Side-chain replacements in a nanobody directed at a Bacillaceae quinol monooxygenase

The surface that this nanobody covers on a quinol monooxygenase from Bacillaceae is formed by a helical stretch and the β-strands beside it. The helices present hydrophobic side chains among acidic and polar ones, while the strands offer further hydrophobic groups and backbone available for hydrogen bonding. All structures and binding outcomes described here come from prediction, and none has been measured.

Target sequence: MTEIIINAVLKAKSGKGELLRKELLNLVEASRMEDGCLQYTLHESVENSDTFIFYERWKDEEALIFHMNAEHYKYCGQQTEPLLEKQEIHRLQIVNS

Starting nanobody sequence: EVQLVESGGGLVQPGGSLTLSCAASGFISSYDLTAWYRQAPGKKRELVAGILRDGSTLRADSVKGRFTISRDNAKNSVYLQMNSLRAEDTAVYYCAAVDLGPLVFKPKYYWGQGTLVTVSS

Predicted starting complex, target first:
Amino acid sequence: MTEIIINAVLKAKSGKGELLRKELLNLVEASRMEDGCLQYTLHESVENSDTFIFYERWKDEEALIFHMNAEHYKYCGQQTEPLLEKQEIHRLQIVNS
Amino acid sequence: EVQLVESGGGLVQPGGSLTLSCAASGFISSYDLTAWYRQAPGKKRELVAGILRDGSTLRADSVKGRFTISRDNAKNSVYLQMNSLRAEDTAVYYCAAVDLGPLVFKPKYYWGQGTLVTVSS
Repeated sequence: MTEIIINAVLKAKSGKGELLRKELLNLVEASRMEDGCLQYTLHESVENSDTFIFYERWKDEEALIFHMNAEHYKYCGQQTEPLLEKQEIHRLQIVNS
Repeated sequence: EVQLVESGGGLVQPGGSLTLSCAASGFISSYDLTAWYRQAPGKKRELVAGILRDGSTLRADSVKGRFTISRDNAKNSVYLQMNSLRAEDTAVYYCAAVDLGPLVFKPKYYWGQGTLVTVSS
């Protein structure tokens, strides 16, 4: 089973950064409780306080699918929709040397 | 936009079996996930079983060993074989085609109308 690596980039609308941060932290707490969650870390940009990035590692594709179907994921999406200017998922693979 | 039509629901005794079918109007293998969800009275809709684009399958823990999902790409159809049915499996079962990205929190679901499965003596 190959781990799934996700970068999710989220940018708040002007003035909404604190509200977005609070909702995203709640998502971190719930997501880390999922059996298939290997890592779920929220970062904020030092250059732009309105930009947040999740770095996520999931055990396998099944774990990622169950995460995206979880009630805490859907709830966060509902709460953050009016706060977000930009929201992207990037699925990553390691470039090994 | 894919159209989905479920069939095969009905009344069945505990311990019985039932096969659900979902006919699609388009290429279901082009979606990230093709799946069966269910919604029992008073409950939220939950994922039951799914097939990924590469053909690998997944199932909720509550149905492992009892339910099997399969896909026939030539017929644009997805099937859910349900064995050893229990009263708690009573629900409306929905077929879905799902695109998971590229936007966080915004998967795109294409739903069928649902088919009722009742497990009762």

Numbering is sequential along each chain and follows no antibody scheme. In the starting design, the nanobody's framework residues Tyr37, Lys44 and Leu47 and its CDR2 residues Leu52 and Leu58 lie along the target's helical surface from Glu61 to Glu71. The CDR3 loop reaches both helices and strands. Each variant is made from, and compared with, the best design so far, called the reference, which is initially the starting design.

Glutamine in place of Phe105 in CDR3 is predicted to weaken binding greatly. The phenylalanine rests against target Leu27, Tyr73, Cys76 and Gly77 and has a backbone hydrogen bond to Tyr73. With glutamine, the nanobody cannot be placed reliably on the target. A flexible, polar amide is probably a poor substitute for an aromatic ring in these largely nonpolar surroundings.

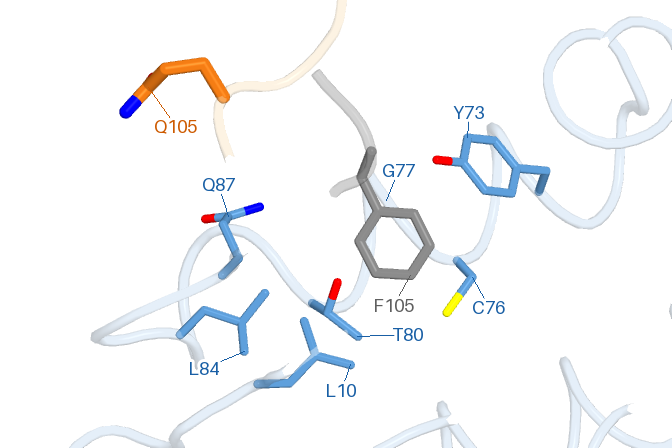
Glutamine (orange) in place of Phe105 (gray), overlaid on the reference pose, with target residues in blue, including Tyr73, Cys76 and Gly77. Dashes in these pictures mark polar contacts in a single prediction; a bond that most other predictions lack is treated as absent in the text.

Glycine in place of Pro102 in CDR3 is computed to be strongly unfavorable. The proline forms a main-chain hydrogen bond with target Ile89, on a strand, whereas the variant has no well-defined binding mode. Glycine could make the same bond, so the likelier cause is that its conformational freedom loosens the loop.

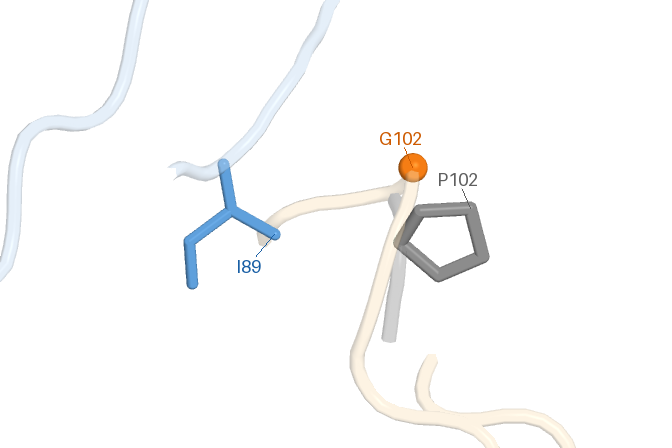
Glycine in place of Pro102, beside target Ile89.

With tyrosine in place of Leu100 and phenylalanine in place of Val104, both in CDR3, predicted binding is much weaker. Tyr100 keeps the leucine's contacts with target Ile65 and Met68 and adds a hydrogen bond to Asn69. Position 104, however, leaves the target's Ala8, Leu10 and Gln87 to Ile89 for Glu61, Leu64, Ile65, Met68 and Arg91. The nanobody shifts, and its Lys44 loses a salt bridge to target Glu71. The ring may be too large for the valine's site, although neither replacement is tested alone.

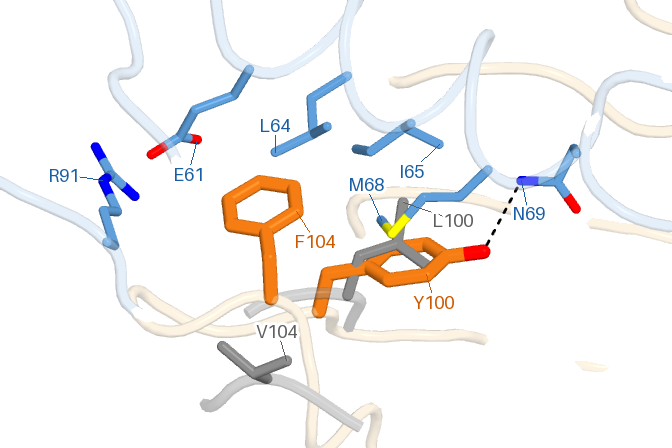
Tyrosine in place of Leu100 and phenylalanine in place of Val104, with the old binder overlaid on the new pose near target Ile65, Met68, Asn69 and Arg91.

Tryptophan in place of Leu100, together with leucine in place of Tyr109, is predicted to be very harmful. In the reference CDR3, Leu100 lies against target Ile65 and Met68, and Tyr109 only grazes Asn69. The variant yields no dependable complex. The bulky indole could crowd the helix, or the loop could need Tyr109 for support, and the two effects cannot be separated.

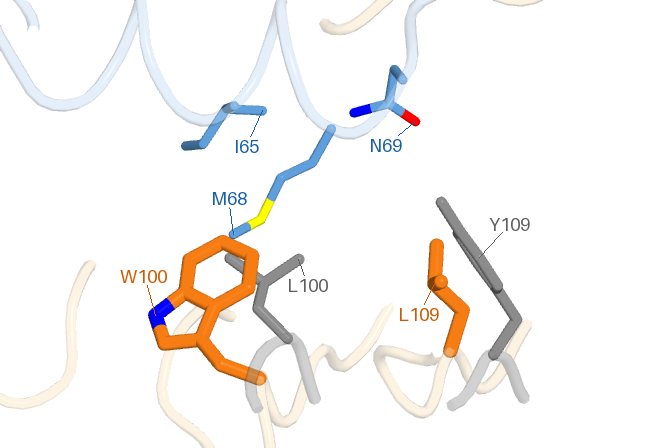
Tryptophan in place of Leu100 and leucine in place of Tyr109, with target Ile65, Met68 and Asn69.

Phenylalanine in place of Leu33 in CDR1 and leucine in place of Arg59 in CDR2 are together predicted to weaken binding sharply. Both original residues are peripheral, with Leu33 brushing target Ile65 and Arg59 brushing Glu62 and Phe66. Such marginal contacts do not explain why the variant's position on the target becomes uncertain.

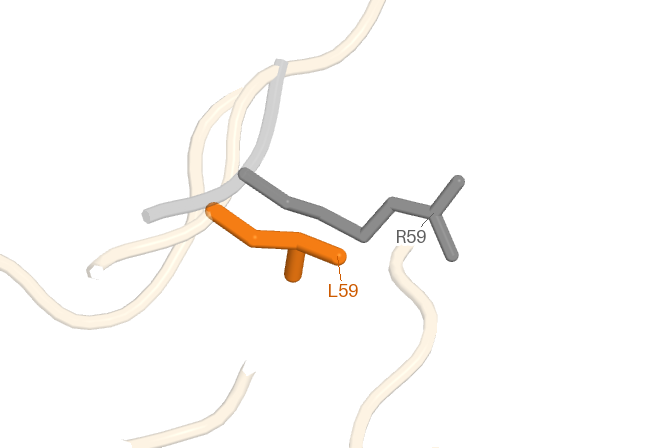
Leucine in place of Arg59, with no target residue near enough to be drawn.

A variant with tyrosine in place of Arg59 and phenylalanine in place of Lys106 is computed to be unfavorable. Tyr59 stays as peripheral as the arginine. In CDR3, Phe106 retains the lysine's contact with target Gln87 and also reaches Gly77 and Glu81. The backbone hydrogen bond to target Tyr73 passes from Phe105 to Val104, and Phe105 bonds to Gln87 instead. A broader footprint thus brings no benefit, perhaps because two positive charges are removed near an acidic surface.

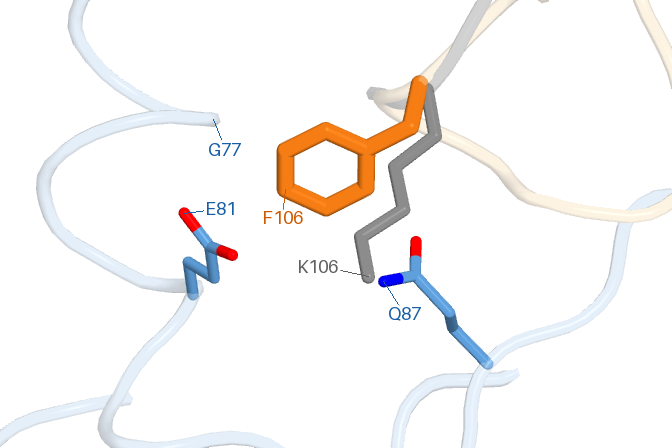
Phenylalanine in place of Lys106, with target Gly77, Glu81 and Gln87.

With asparagine in place of Phe105, predicted binding is far weaker. The ring that lay against target Leu27, Tyr73, Cys76 and Gly77 is gone, and no reliable arrangement of the complex emerges. Asparagine is polar like glutamine and shorter still, so it presumably leaves this hydrophobic site unfilled.

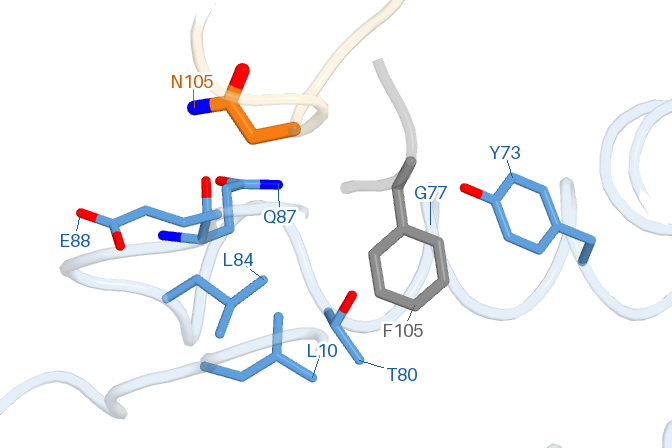
Asparagine in place of Phe105, overlaid on the reference pose among target residues including Tyr73, Gly77 and Leu84.

Serine in place of Phe105 is predicted to be severely harmful. The nanobody again finds no settled position. A small hydroxyl side chain cannot span the target surface from Leu27 to Gly77 as the ring does. Since serine still has the backbone needed to bond to Tyr73, the loss appears to come from the side chain.

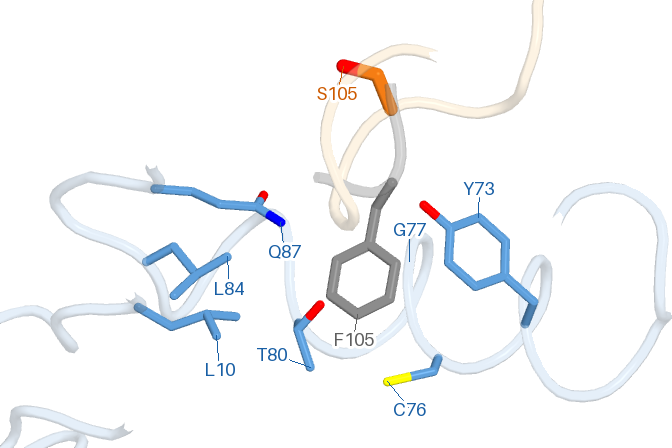
Serine in place of Phe105, with target residues including Tyr73, Cys76 and Gly77.

Glutamate in place of Leu103 in CDR3 is predicted to strengthen binding, and this variant becomes the reference. Both side chains lie against target Gln87, and the contacts change at the neighboring positions. Val104 moves its backbone hydrogen bond from target Gln87 to Tyr73, while Phe105 does the reverse and gains contact with Leu84. A carboxylate may suit a position beside a polar glutamine better than leucine does, letting the loop settle differently, but no new bond from Glu103 itself accounts for the gain.

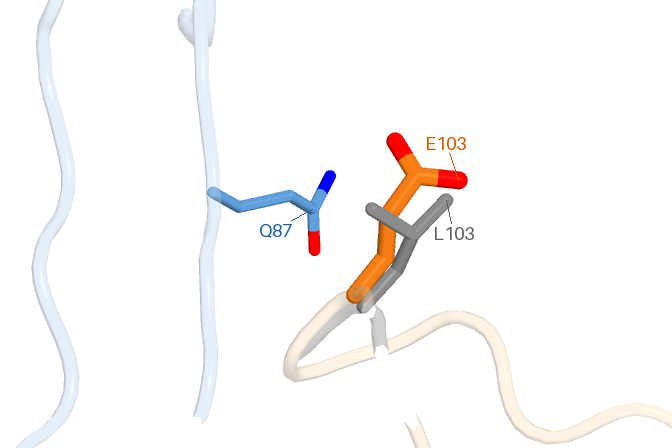
Glutamate in place of Leu103, beside target Gln87.

Phenylalanine in place of Leu100, combined with glutamine in place of Val104, is computed to be favorable, and both join Glu103 in the reference. In the preceding reference Leu100 contacts only target Met68, whereas the larger Phe100 covers Ile65 as well. Gln104 keeps the valine's contacts with target Leu10, Gln87 and Ile89, gives up Ala8 and Glu88, and exchanges the backbone hydrogen bond to Tyr73 for bonding with Gln87, including a main-chain pairing. Phe105 returns its own bond to target Tyr73 and leaves Leu84. Either better coverage of the helix or better strand pairing could be responsible, and this variant alone does not distinguish them.

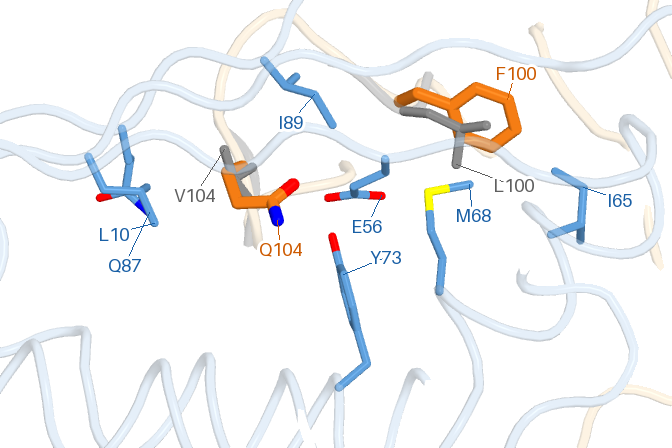
Phenylalanine in place of Leu100 and glutamine in place of Val104, with target residues including Ile65, Met68, Gln87 and Ile89.

Tyrosine in place of Phe105 and asparagine in place of Lys106 are jointly predicted to weaken binding greatly. In the reference, Phe105 occupies its site by target Leu27 and Tyr73, and Lys106 leans on Gln87. The variant cannot be docked with any certainty. The site may have no room for an added hydroxyl, although losing the long, charged lysine could also contribute.

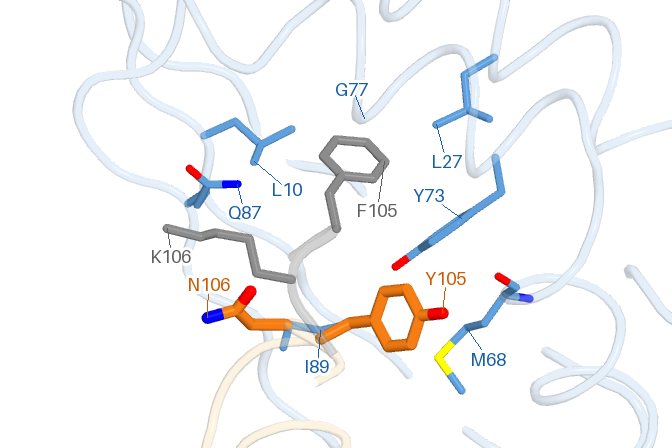
Tyrosine in place of Phe105 and asparagine in place of Lys106, overlaid on the reference pose near target Leu27, Tyr73, Gly77 and Gln87.

Leucine in place of Phe105 is computed to be highly unfavorable. Although leucine is nonpolar, no trustworthy complex remains once it replaces the ring against target Leu27, Tyr73, Cys76 and Gly77. Hydrophobicity alone therefore seems insufficient, and the size and flat shape of phenylalanine probably matter too.

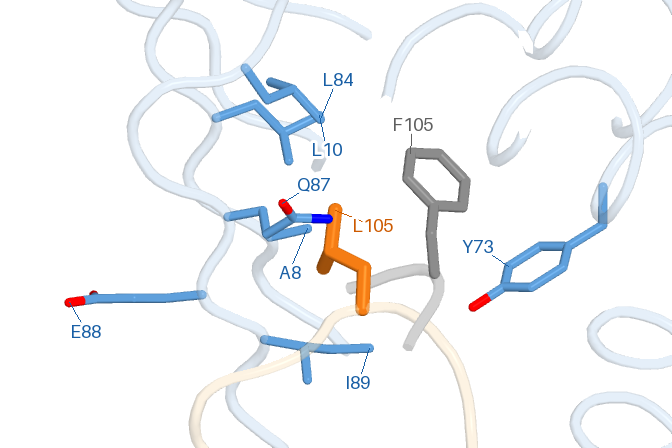
Leucine in place of Phe105, overlaid on the reference pose near target Leu10, Tyr73, Leu84 and Gln87.

With valine in place of Gln104, restoring the starting residue, predicted binding is essentially unchanged, and the reference keeps glutamine. Valine maintains contact with target Leu10, Gln87 and Ile89, adds Glu88, and makes its backbone hydrogen bond to Tyr73 instead of Gln87. Phe105 switches its bond to target Gln87 and gains contact with that residue and Leu84. The two arrangements appear interchangeable, which points to Phe100 as the main source of the earlier joint gain.

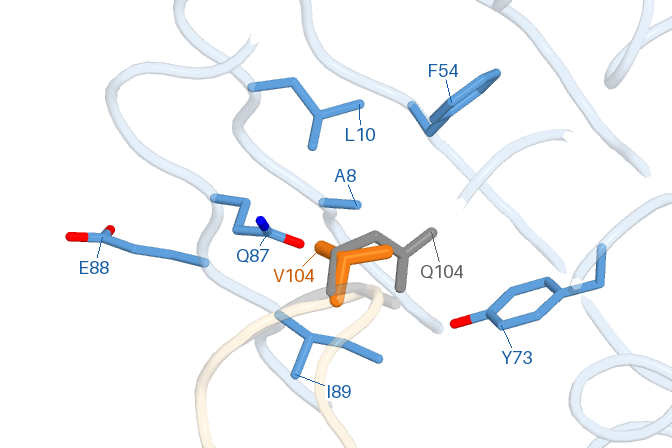
Valine in place of Gln104, with target residues including Leu10, Tyr73, Gln87 and Ile89.

Leucine in place of Glu103, along with leucine in place of Lys108, is predicted to be very harmful. Glu103 sits against target Gln87, while Lys108, also in CDR3, has no persistent contact with the target. The variant lacks a clear binding mode. Reversing a helpful replacement should cost something, but the starting design has a defined interface with Leu103, so the removal of Lys108 may add an indirect effect on the loop.

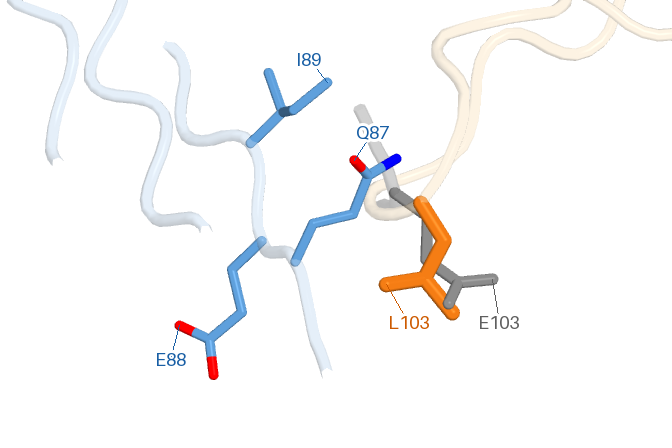
Leucine in place of Glu103, with target Gln87, Glu88 and Ile89.

Isoleucine in place of Pro102 is predicted to be harmless, but it offers no gain and is not carried forward. The main-chain hydrogen bond to target Ile89 persists, although the nanobody's Gln104 loses contact with that residue. The proline ring is evidently dispensable here, and a β-branched residue may restrain the backbone well enough where glycine does not.

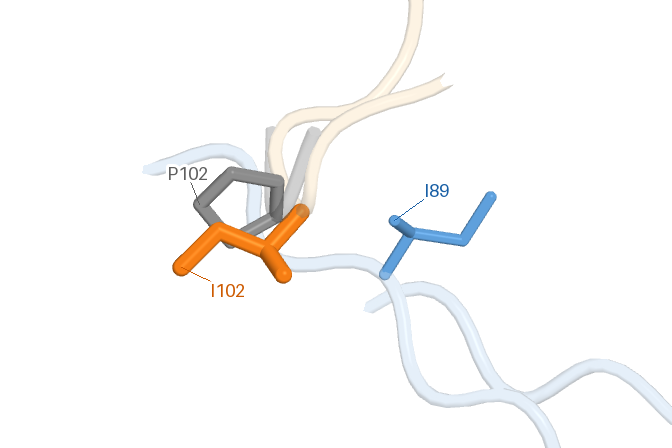
Isoleucine in place of Pro102, beside target Ile89.

Arginine in place of Glu103 and valine in place of Gln104 together make predicted binding much weaker. Both reference residues engage target Gln87, and Gln104 also meets Leu10 and Ile89, but the variant has no reliable placement. Because valine alone is neutral on this reference, arginine is the likely cause. Its length or positive charge may disturb the loop, though the contacts do not reveal how.

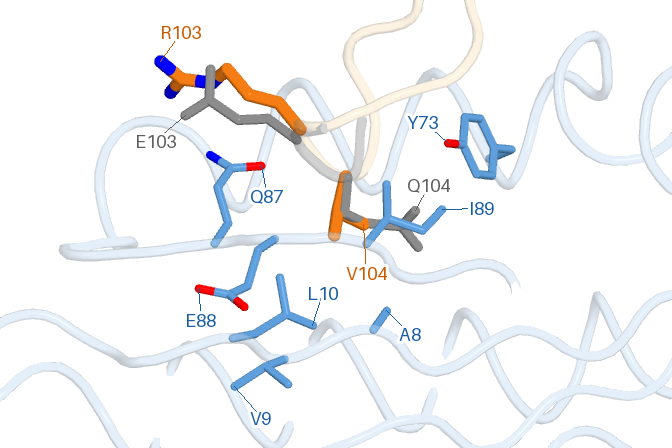
Arginine in place of Glu103 and valine in place of Gln104, with target residues including Leu10, Gln87, Glu88 and Ile89.

Serine in place of Pro102 is computed to be neutral, and proline stays in the reference. Serine preserves the main-chain hydrogen bond with target Ile89. That a small polar residue serves about as well as proline or isoleucine suggests that this position works through its backbone, with glycine perhaps too flexible to hold it in register.

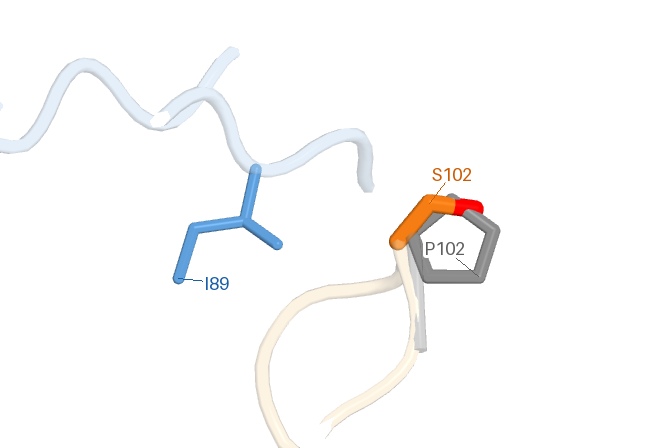
Serine in place of Pro102, beside target Ile89.

Tyrosine in place of Leu52 and tyrosine in place of Leu58, both in CDR2, are predicted to weaken binding by a large margin. Tyr52 keeps the leucine's contacts with target Glu61 and Ile65 and adds Glu62, but Tyr58 retains only Glu62, losing Ile65 and Phe66. In the framework, Tyr37 loses its hydrogen bond and contact with target Asn69, and Lys44 no longer rests against Glu71. The nanobody's Asp54 also comes close to the like-charged target Glu61. The larger rings, singly or together, seem to unseat the nanobody from the helical surface.

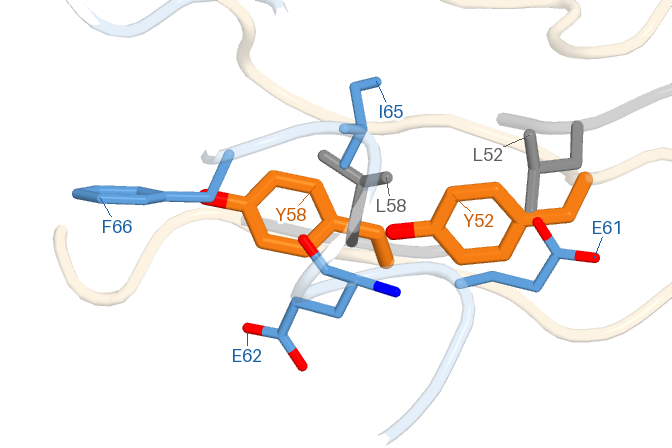
Tyrosines in place of Leu52 and Leu58, with target Glu61, Glu62, Ile65 and Phe66.

The best design overall carries phenylalanine in place of Leu100, glutamate in place of Leu103 and glutamine in place of Val104. Its predicted binding is much stronger than that of the starting design, and its interface is modelled with confidence.

Final nanobody sequence: EVQLVESGGGLVQPGGSLTLSCAASGFISSYDLTAWYRQAPGKKRELVAGILRDGSTLRADSVKGRFTISRDNAKNSVYLQMNSLRAEDTAVYYCAAVDFGPEQFKPKYYWGQGTLVTVSS

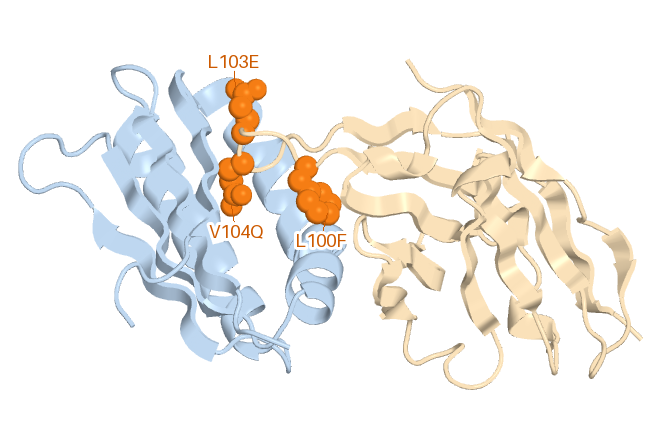
The whole final complex, with the target in pale blue, the nanobody in pale orange and the side chains that differ from the start as orange spheres.

Against this target, the predictions favor a CDR3 anchored by phenylalanine at position 105, in the site formed by target Leu27, Tyr73, Cys76 and Gly77. They also favor phenylalanine at 100 across target Ile65 and Met68, and glutamate at 103 beside Gln87. Along the target's strands, position 104 accepts glutamine or valine, and position 102 can pair its backbone with Ile89 as proline, isoleucine or serine. On the helical surface, the favored design retains the compact hydrophobic Leu52 and Leu58 over target Ile65. It also keeps framework contacts that no replacement tests directly: Tyr37 with target Asn69, Lys44 with Glu71, and Leu47 and Ala60 with Phe66.

The predictions disfavor polar or smaller side chains at nanobody position 105, glycine at 102 and arginine at 103. Paired replacements, for which blame is less certain, also argue against tyrosines at 52 and 58, tyrosine or tryptophan at 100, phenylalanine at 104, tyrosine at 105, and removal of the positive charges at 59, 106 and 108.